# Tuning a nanobody against an Acinetobacter glycosyl transferase

A leucine near the target's C-terminus anchors this site, offering its backbone for hydrogen bonding while several binder side chains gather around it. The target is a family 2 glycosyl transferase from Acinetobacter, possibly a single domain of it, and the binder is a nanobody.

Target sequence: MKISFCTTCKGRLWQLKKTIAHNIKQLDDECEIVLLDYKSNDGLKNYIFSEYLNELKMGKLKYFEMVHEYAYTSSYAKNVAHRLARGKVLFNLDADNFIYDGLIDELKTLTENQLFLPKLTGHYDEGCYGRIGYSRKAFYRLNGYNENIIGMKADDGDLRKRAIPLRLIPIHAQQSTTAIQNTRQQKDIYTTDNPNNTLTNPPLKMVDEWGYALVLDWQGRTFLTI

Starting nanobody: QLQLVESGGGLVQAGGSLRLSCTASGRPDAMGWFRQGPGKEREFVARIIWRGGSTYYADSVKGRFTISRDNAKNTLYLQMNSLKSEDTAVYYCAAMKEGQEIGVYEIESWGKGTRVTVSS

Here is the predicted structure of the unmutated complex.
């Protein structure tokens, strides 16, 4: 397995429906999508099992759901998804993002001393800021996302800052990645402020102890991430 | 399927100590302790990799609890010191096999649990 695209999803089925078929079609036999369902209540599990059972059986799509009722944060959810990935290269692929033609070829050339960042366009696109690729080794040297950071944009910024003293050299995507635009109202409905996040137990939070969770796969097998 | 038999639960005063045991019918890749308090979800406590004995603890028990194993007896232990009322739970033993991902373990079987009550 060369590349894992790590996708976290909580209440974003309406976005994932628009992107997942395209993104699966882009995969070759050395790539996978790892989908973490963070206690969605919008029918995500049923949709994946009804429409993508063959891709689950083939191993192109991996599906995991959280067992814990921990409060959702993007940093923690991303770390859990990255723990469940087998690729030598990891890429954070948000549910509203498309894999462009040639992205996989670019990622296959990524070294353990490089950080893959969005294309420099002169315009900041919030939907594309978190599209970061790294070797698995580099991500582990970073100790993943900082799980003490709650804000979505702040977790990606913190990761980028910590890459500098590790001498991870930025390289930029050759094409702009498109994203499905959310209204402010749609984002608020499906973010960490969702009332379904009623538990107060924090995730396990040590700097070197990231992404620990109890999860179920699509066959109902239980896994503990380290 | 490994069969797991826990023992050693009971009533203990706050600040006290208790030792849990779990005997497995065969050799797992890893074993762990989980607990479920009243009205709460089952939560991770500690795990040990059977080969090499590498341990990992939840923050809430680190420094107070010690996980260990006896290879000859296929037995897992949890030494619980400085017990608090928050430690009151049913404690479950779990046997795990190594997944395809490094550091990911599939839970193959659960014990029936042993009750620990910590009184103030």
């Amino acid at each position: 397995m060369k590349i894992s695209f790590c996708t976290t999803c909580k209440g974003r089925l309406w976005q994932l429906k628009k992107t997942i078929a395209h993104n699966i079609k882009q995969l070759d036999d050395e790539c996978e999508i790892v989908l973490l369902d963070y206690k969605s209540n919008d029918g995500l599990k049923n949709y994946i099992f009804s429409e993508y059972l063959n891709e689950l059986k083939m191993g192109k799509l991996k599906y995991f759901e959280m067992v814990h009722e921990y409060a959702y944060t993007s940093s923690y959810a991303k770390n859990v998804a990255h723990r469940l990935a087998r690729g030598k290269v990891l890429f954070n692929l948000d549910a509203d993002n498309f894999i462009y033609d040639g992205l996989i070829d670019e990622l296959k050339t990524l070294t353990e001393n490089q950080l893959f960042l969005p294309k420099l366009t002169g315009h900041y696109d919030e939907g594309c800021y978190g599209r970061i690729g790294y070797s698995r080794k580099a991500f582990y040297r970073l100790n993943g996302y900082n799980e003490n950071i709650i804000g979505m944009k702040a977790d990606d910024g913190d990761l980028r800052k910590r890459a500098i003293p590790l001498r991870l050299i930025p390289i930029h995507a050759q094409q702009s990645t498109t994203a499905i635009q959310n209204t402010r109202q749609q984002k608020d409905i499906y973010t960490t402020d969702n009332p379904n996040n009623t538990l107060t137990n924090p995730p396990l939070k040590m700097v070197d102890e990231w992404g620990y969770a109890l999860v179920l796969d699509w066959q109902g097998r239980t896994f503990l991430t380290i | 399927q490994l069969q797991l038999v826990e023992s050693g639960g009971g009533l203990v005063q706050a600040g006290g100590s208790l030792r849990l045991s779990c005997t497995a019918s065969g050799r797992p890749d890893a074993m762990g302790w989980f607990r479920q308090g009243p009205g709460k979800e089952r939560e991770f406590v500690a795990r040990i990799i059977w080969r090499g004995g590498s341990t990992y603890y939840a923050d809430s028990v680190k420094g107070r609890f010690t996980i260990s194993r006896d290879n000859a007896k296929n037995t897992l232990y949890l030494q619980m010191n400085s017990l608090k009322s928050e430690d009151t739970a049913v404690y479950y033993c779990a046997a795990m096999k190594e997944g395809q991902e490094i550091g990911v373990y599939e839970i193959e079987s659960w014990g029936k649990g042993t009750r620990v009550t910590v009184s103030s």

The structures and the effect of every mutation are computed predictions, not measurements. Numbering runs sequentially along each chain, without an antibody scheme.

At the start, the binder's long third loop lies alongside the target's last strand and tail. Binder Gly103, Tyr105 and Ile107 make backbone hydrogen bonds with target Ile226, Leu224 and Thr222, respectively. All mutations are in the binder, and each variant is built on and compared with the baseline, the best design so far.

## 1. What happens with Tyr105→Phe and Ile107→Glu?

The variant ranks far worse, and the start remains the baseline. Both original residues pair with the target strand, but now no reliable placement emerges. Glutamate may be a poor substitute for a hydrophobic side chain against target Thr222, though this pair does not isolate it.

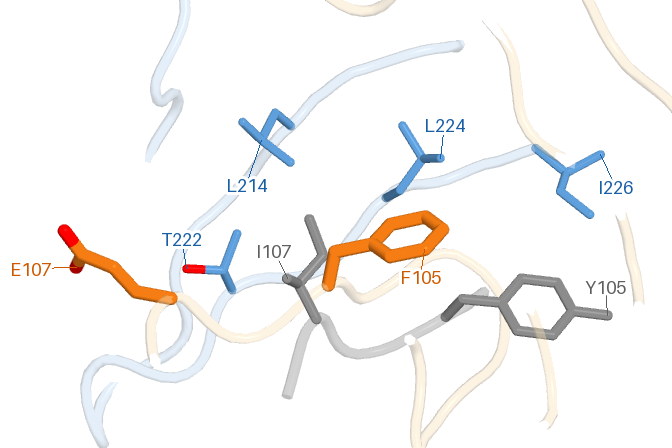
Tyr105→Phe and Ile107→Glu are overlaid on the earlier pose, with old side chains gray, new ones orange and target Leu214, Thr222, Leu224 and Ile226 blue. Here and below, any dashes link polar atoms that lie close in one sampled model; the discussion ignores those that don't recur across predictions.

## 2. What about Tyr105→Phe with Glu106→Gln?

This is a predicted gain, and both mutations enter the baseline. Phe105 keeps the backbone bond to target Leu224 and the packing against Ile226, so the tyrosine hydroxyl seems dispensable. Gln106 retains target Phe223 but loses contact with Arg221. These contacts do not explain the gain, but the result points to Ile107→Glu as the problem in variant 1.

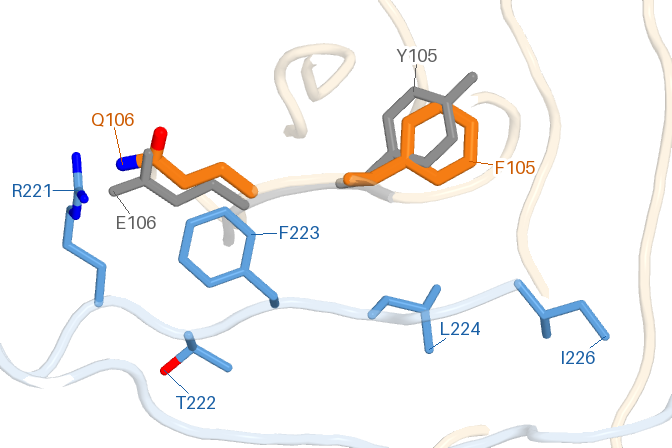
Tyr105→Phe and Glu106→Gln appear beside target Arg221, Phe223, Leu224 and Ile226.

## 3. How does Gln106→Trp fare?

It is expected to be a much weaker binder. Glutamine rests on target Phe223, whereas the tryptophan variant has no dependable pose. An aromatic neighbour might seem to invite another ring, but the indole may be too bulky here.

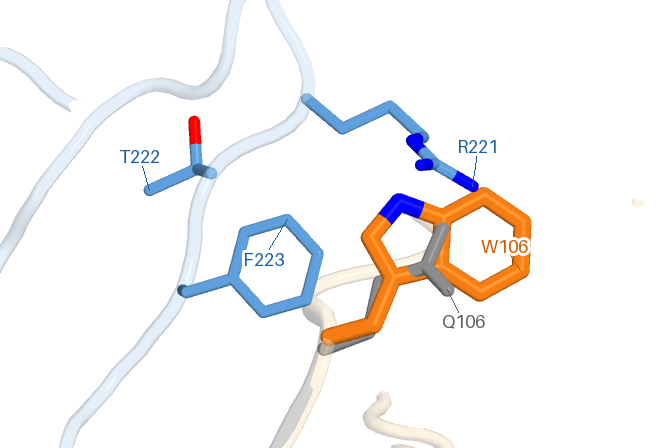
Gln106→Trp is shown with target Arg221, Thr222 and Phe223.

## 4. What follows from Gln100→Thr and Gln106→Asp?

The pair scores far below the baseline. The glutamines touch target Arg86 and Phe223, respectively, and without them the binder's placement is uncertain. Both replacements are shorter and may fail to reach those partners; either could be responsible.

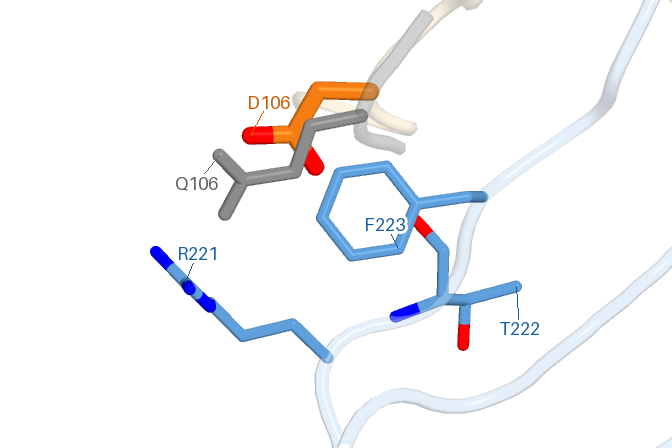
Gln106→Asp appears near target Arg221, Thr222 and Phe223.

## 5. What does Ile107→Val do?

It is expected to reduce affinity, so isoleucine stays. Valine preserves both the backbone bond and the packing with target Thr222. Elsewhere, binder Trp110 gains contact with Thr222 and binder Met96 loses target Leu224. Isoleucine's extra carbon probably fills this spot better.

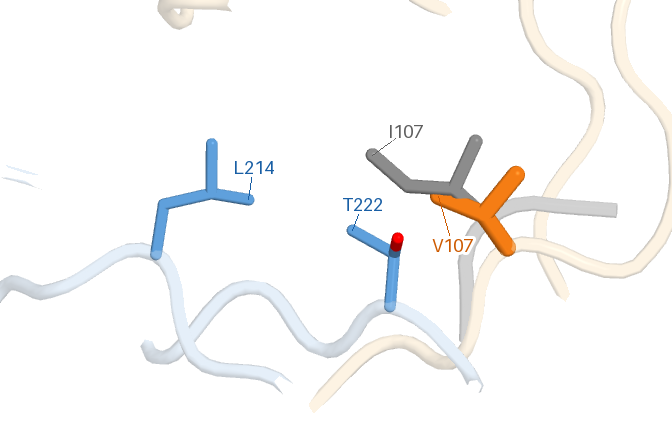
Ile107→Val is drawn with target Leu214 and Thr222.

## 6. How do Arg51→Lys and Glu101→Pro compare?

They bring a large predicted gain and are both carried forward. Position 51 has no consistent target contact before or after. Glu101 forms a salt bridge with target Lys62 and lies against Leu84 and Arg86. Proline gives up the bridge but extends the packing to target Ala85 and Arg136.

Its compact ring may fit this patch while stiffening the loop. That makes proline the likelier contributor, although neither mutation is tested alone.

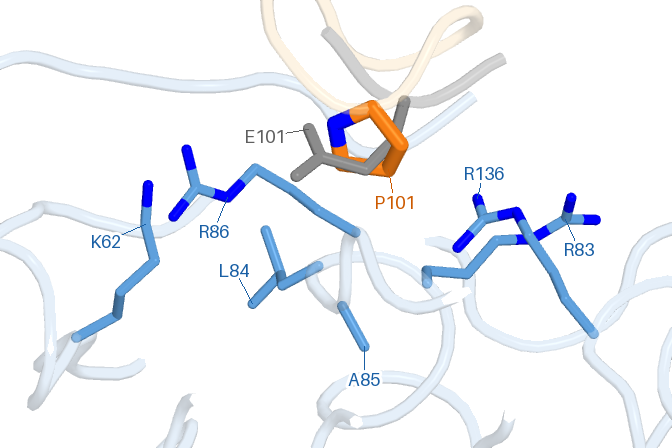
Glu101→Pro sits among target Lys62, Leu84, Ala85, Arg86 and Arg136.

## 7. What comes of Pro101→Asp and Gln106→His?

This variant ranks far worse. It replaces the proline lying against target Leu84 to Arg86 and the glutamine on Phe223, and no trustworthy pose results. Nearby target arginines evidently do not guarantee a home for aspartate, though histidine may also be at fault.

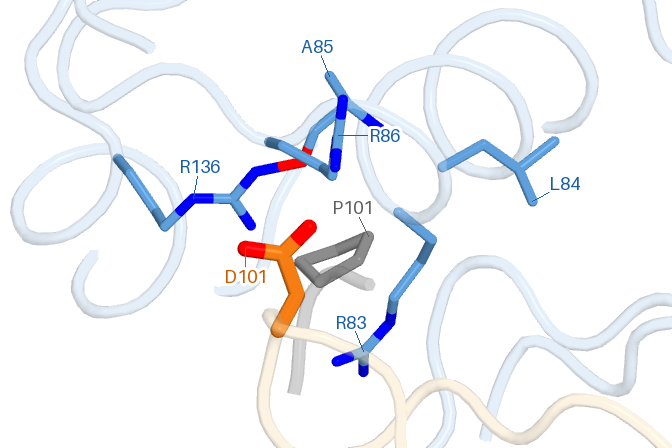
Pro101→Asp is shown with target Arg83, Leu84, Ala85, Arg86 and Arg136.

## 8. What is the effect of Gly99→Ile?

The ranking is essentially unchanged, and the baseline keeps glycine. Gly99 has no regular partner, while isoleucine reaches target Phe223. Meanwhile, binder Gln100 loses its contact with target Arg86, so the two changes may cancel.

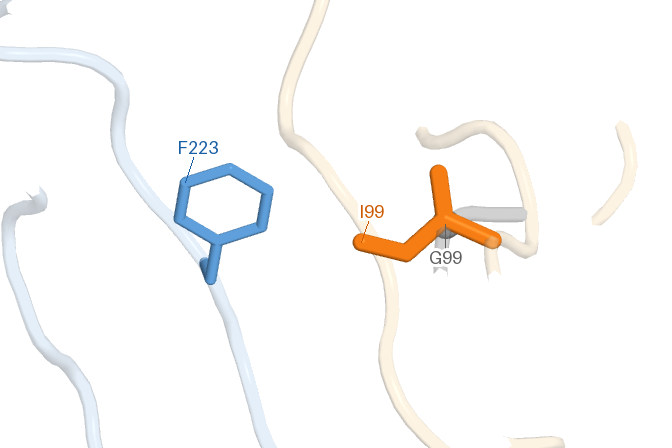
Gly99→Ile appears beside target Phe223.

## 9. Where do Met96→Tyr and Gln106→Phe lead?

The result is a large predicted loss. The new rings keep the old partners, target Leu224 and Phe223, but the binder shifts. Its Phe44, Tyr56 and Pro101 come away from target Leu224, Ile226 and Leu84, respectively. Accommodating extra bulk at one or both positions seems to cost packing elsewhere.

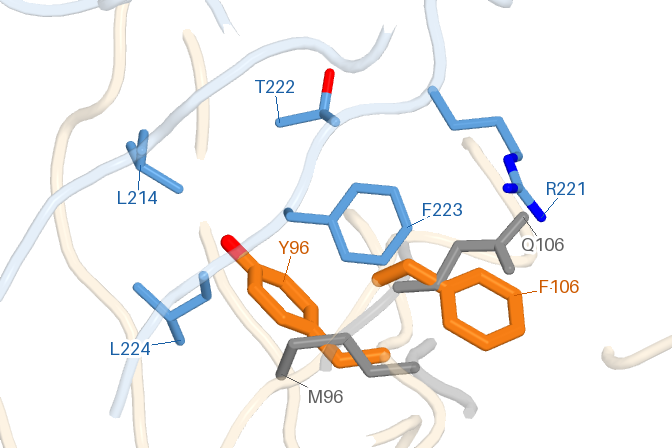
Met96→Tyr and Gln106→Phe are drawn with target Leu214 and Arg221 through Leu224.

## 10. What about Pro101→Tyr with Phe105→Tyr?

Together they are expected to reduce affinity sharply. Tyr101 keeps target Arg86 and reaches Phe223, but loses Leu84, Ala85 and Arg136. A new hydrogen bond from binder Gln100 to target Arg86 does not make up the difference. Since Tyr105 makes the same contacts as phenylalanine, losing proline is the more plausible cause.

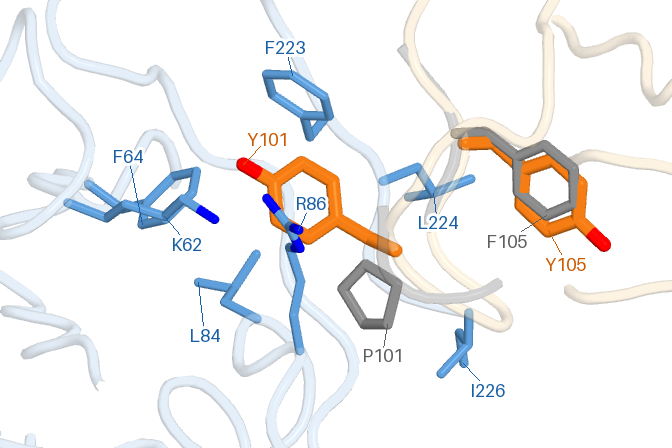
Pro101→Tyr and Phe105→Tyr appear with target Leu84, Arg86, Phe223, Leu224 and Ile226.

## 11. How does Phe105→Arg compare?

It scores far below the baseline. Phenylalanine bonds through its backbone to target Leu224 and leans on Ile226, whereas the arginine variant cannot be placed with confidence. Arginine has the same backbone groups, so the likely trouble is a flexible, charged side chain in hydrophobic surroundings.

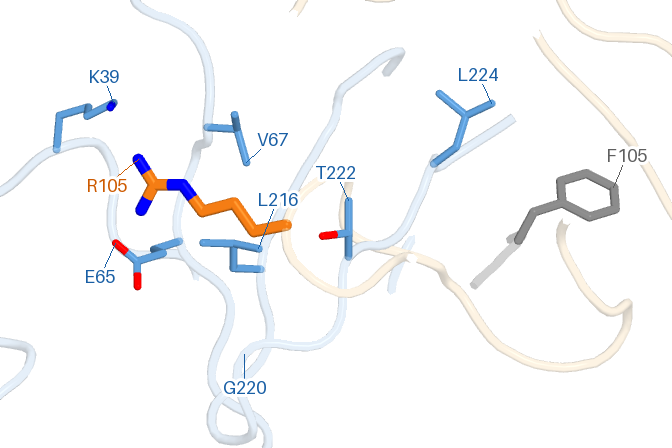
Phe105→Arg is overlaid on the earlier pose near target Val67, Leu216, Thr222 and Leu224.

## 12. What happens with Val104→Ser and Ile107→His?

A much weaker binder is expected. Val104 contacts target Phe223 and Thr225, and Ile107 sits on Thr222, but the variant finds no convincing pose. Both mutations exchange branched hydrocarbons for more polar groups, probably undermining packing along the strand. Their separate effects are unknown.

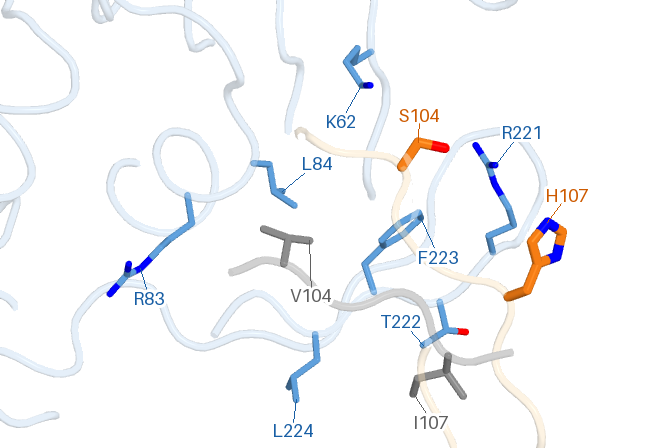
Val104→Ser and Ile107→His are overlaid on the earlier pose beside target Leu84 and Arg221 through Leu224.

## 13. What do Arg47→Asp and Val104→Thr do?

They rank far worse. Binder Arg47 lies against target Leu224 and hydrogen-bonds to the backbone of Ile226, while Val104 covers Phe223 and Thr225. The variant has no reliable pose. Aspartate is short, oppositely charged and unable to donate that bond, and threonine adds polarity, so either change could matter.

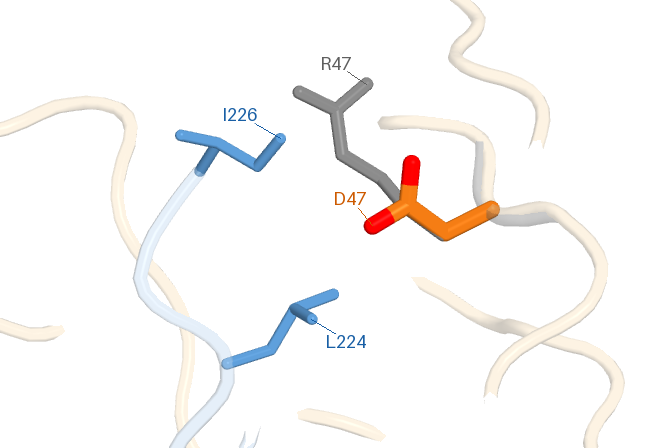
Arg47→Asp is overlaid on the earlier pose with target Leu224 and Ile226.

## 14. How do Met96→Leu and Gly103→Leu fare?

The pair gives a predicted loss. Leu96 only grazes target Leu224, where methionine makes fuller contact. Gly103 just brushes the target's tail in this baseline, and Leu103 makes a backbone bond to target Ile226. The contacts leave the loss unexplained, though the loop may need glycine's flexibility.

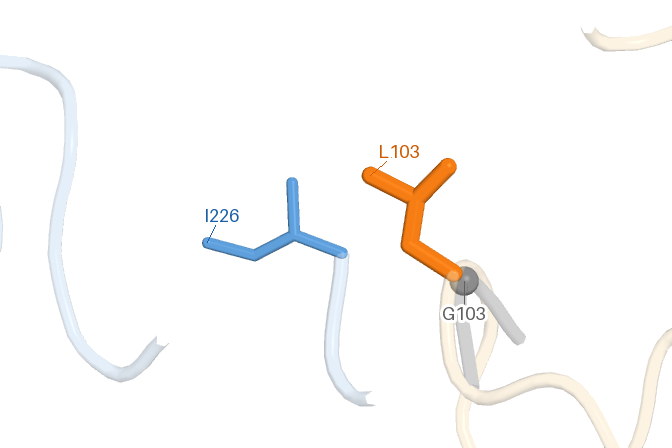
Gly103→Leu is shown next to target Ile226.

## 15. What is the effect of Met96→Glu?

It is expected to enhance affinity and joins the baseline. Unlike methionine, glutamate scarcely meets target Leu224, which binder Phe34 now contacts. Binder Glu41 gains a hydrogen bond to the backbone of target Glu69, and binder Phe44 trades target Leu224 for Leu204. Binder Tyr56 loses target Tyr212 and Ile226.

The benefit may come from this wider resettling. It also suggests that reduced packing at position 96 does not by itself explain variant 14.

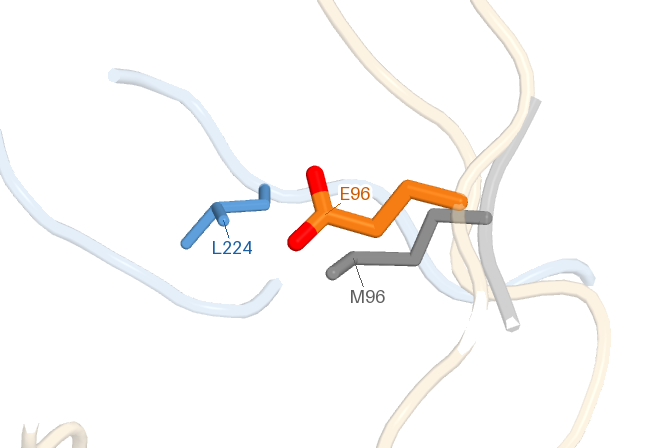
Met96→Glu is drawn beside target Leu224.

## The resulting design

Variant 15 is the best overall, carrying Arg51→Lys, Met96→Glu, Glu101→Pro, Tyr105→Phe and Glu106→Gln. It ranks far better than the start, and its interface is predicted with confidence.

Final nanobody: QLQLVESGGGLVQAGGSLRLSCTASGRPDAMGWFRQGPGKEREFVARIIWKGGSTYYADSVKGRFTISRDNAKNTLYLQMNSLKSEDTAVYYCAAEKEGQPIGVFQIESWGKGTRVTVSS

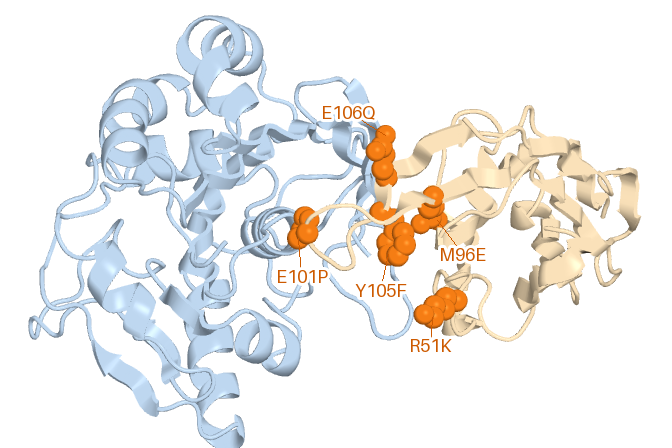
The whole complex shows the target in pale blue and the binder in pale orange, with side chains that differ from the start as orange spheres.

## What this target wants from a binder

The predictions favor a loop that pairs with the target's last strand, using the backbones of binder positions 105 and 107 to bond with target Leu224 and Thr222. They prefer an aromatic ring at 105 and isoleucine over valine at 107. Target Phe223 is well served by binder Val104 and the neutral, moderately sized Gln106.

Around this core, the favored design sets Pro101 against target Ala85 and Arg86, and keeps Arg47 bonded to the backbone of target Ile226. Binder Phe34 and Phe44 cover hydrophobic target residues, including Leu224 and Leu204. Glutamate is preferred to methionine at binder position 96, despite little direct contact.

The predictions argue most directly against arginine at binder position 105 and tryptophan at 106. Paired mutations also caution against polar residues at 104 or 107, other rings or aspartate at 106, and replacing Arg47, Pro101 or Gly103. An added contact or hydrogen bond is favored only when the rest of the interface still fits.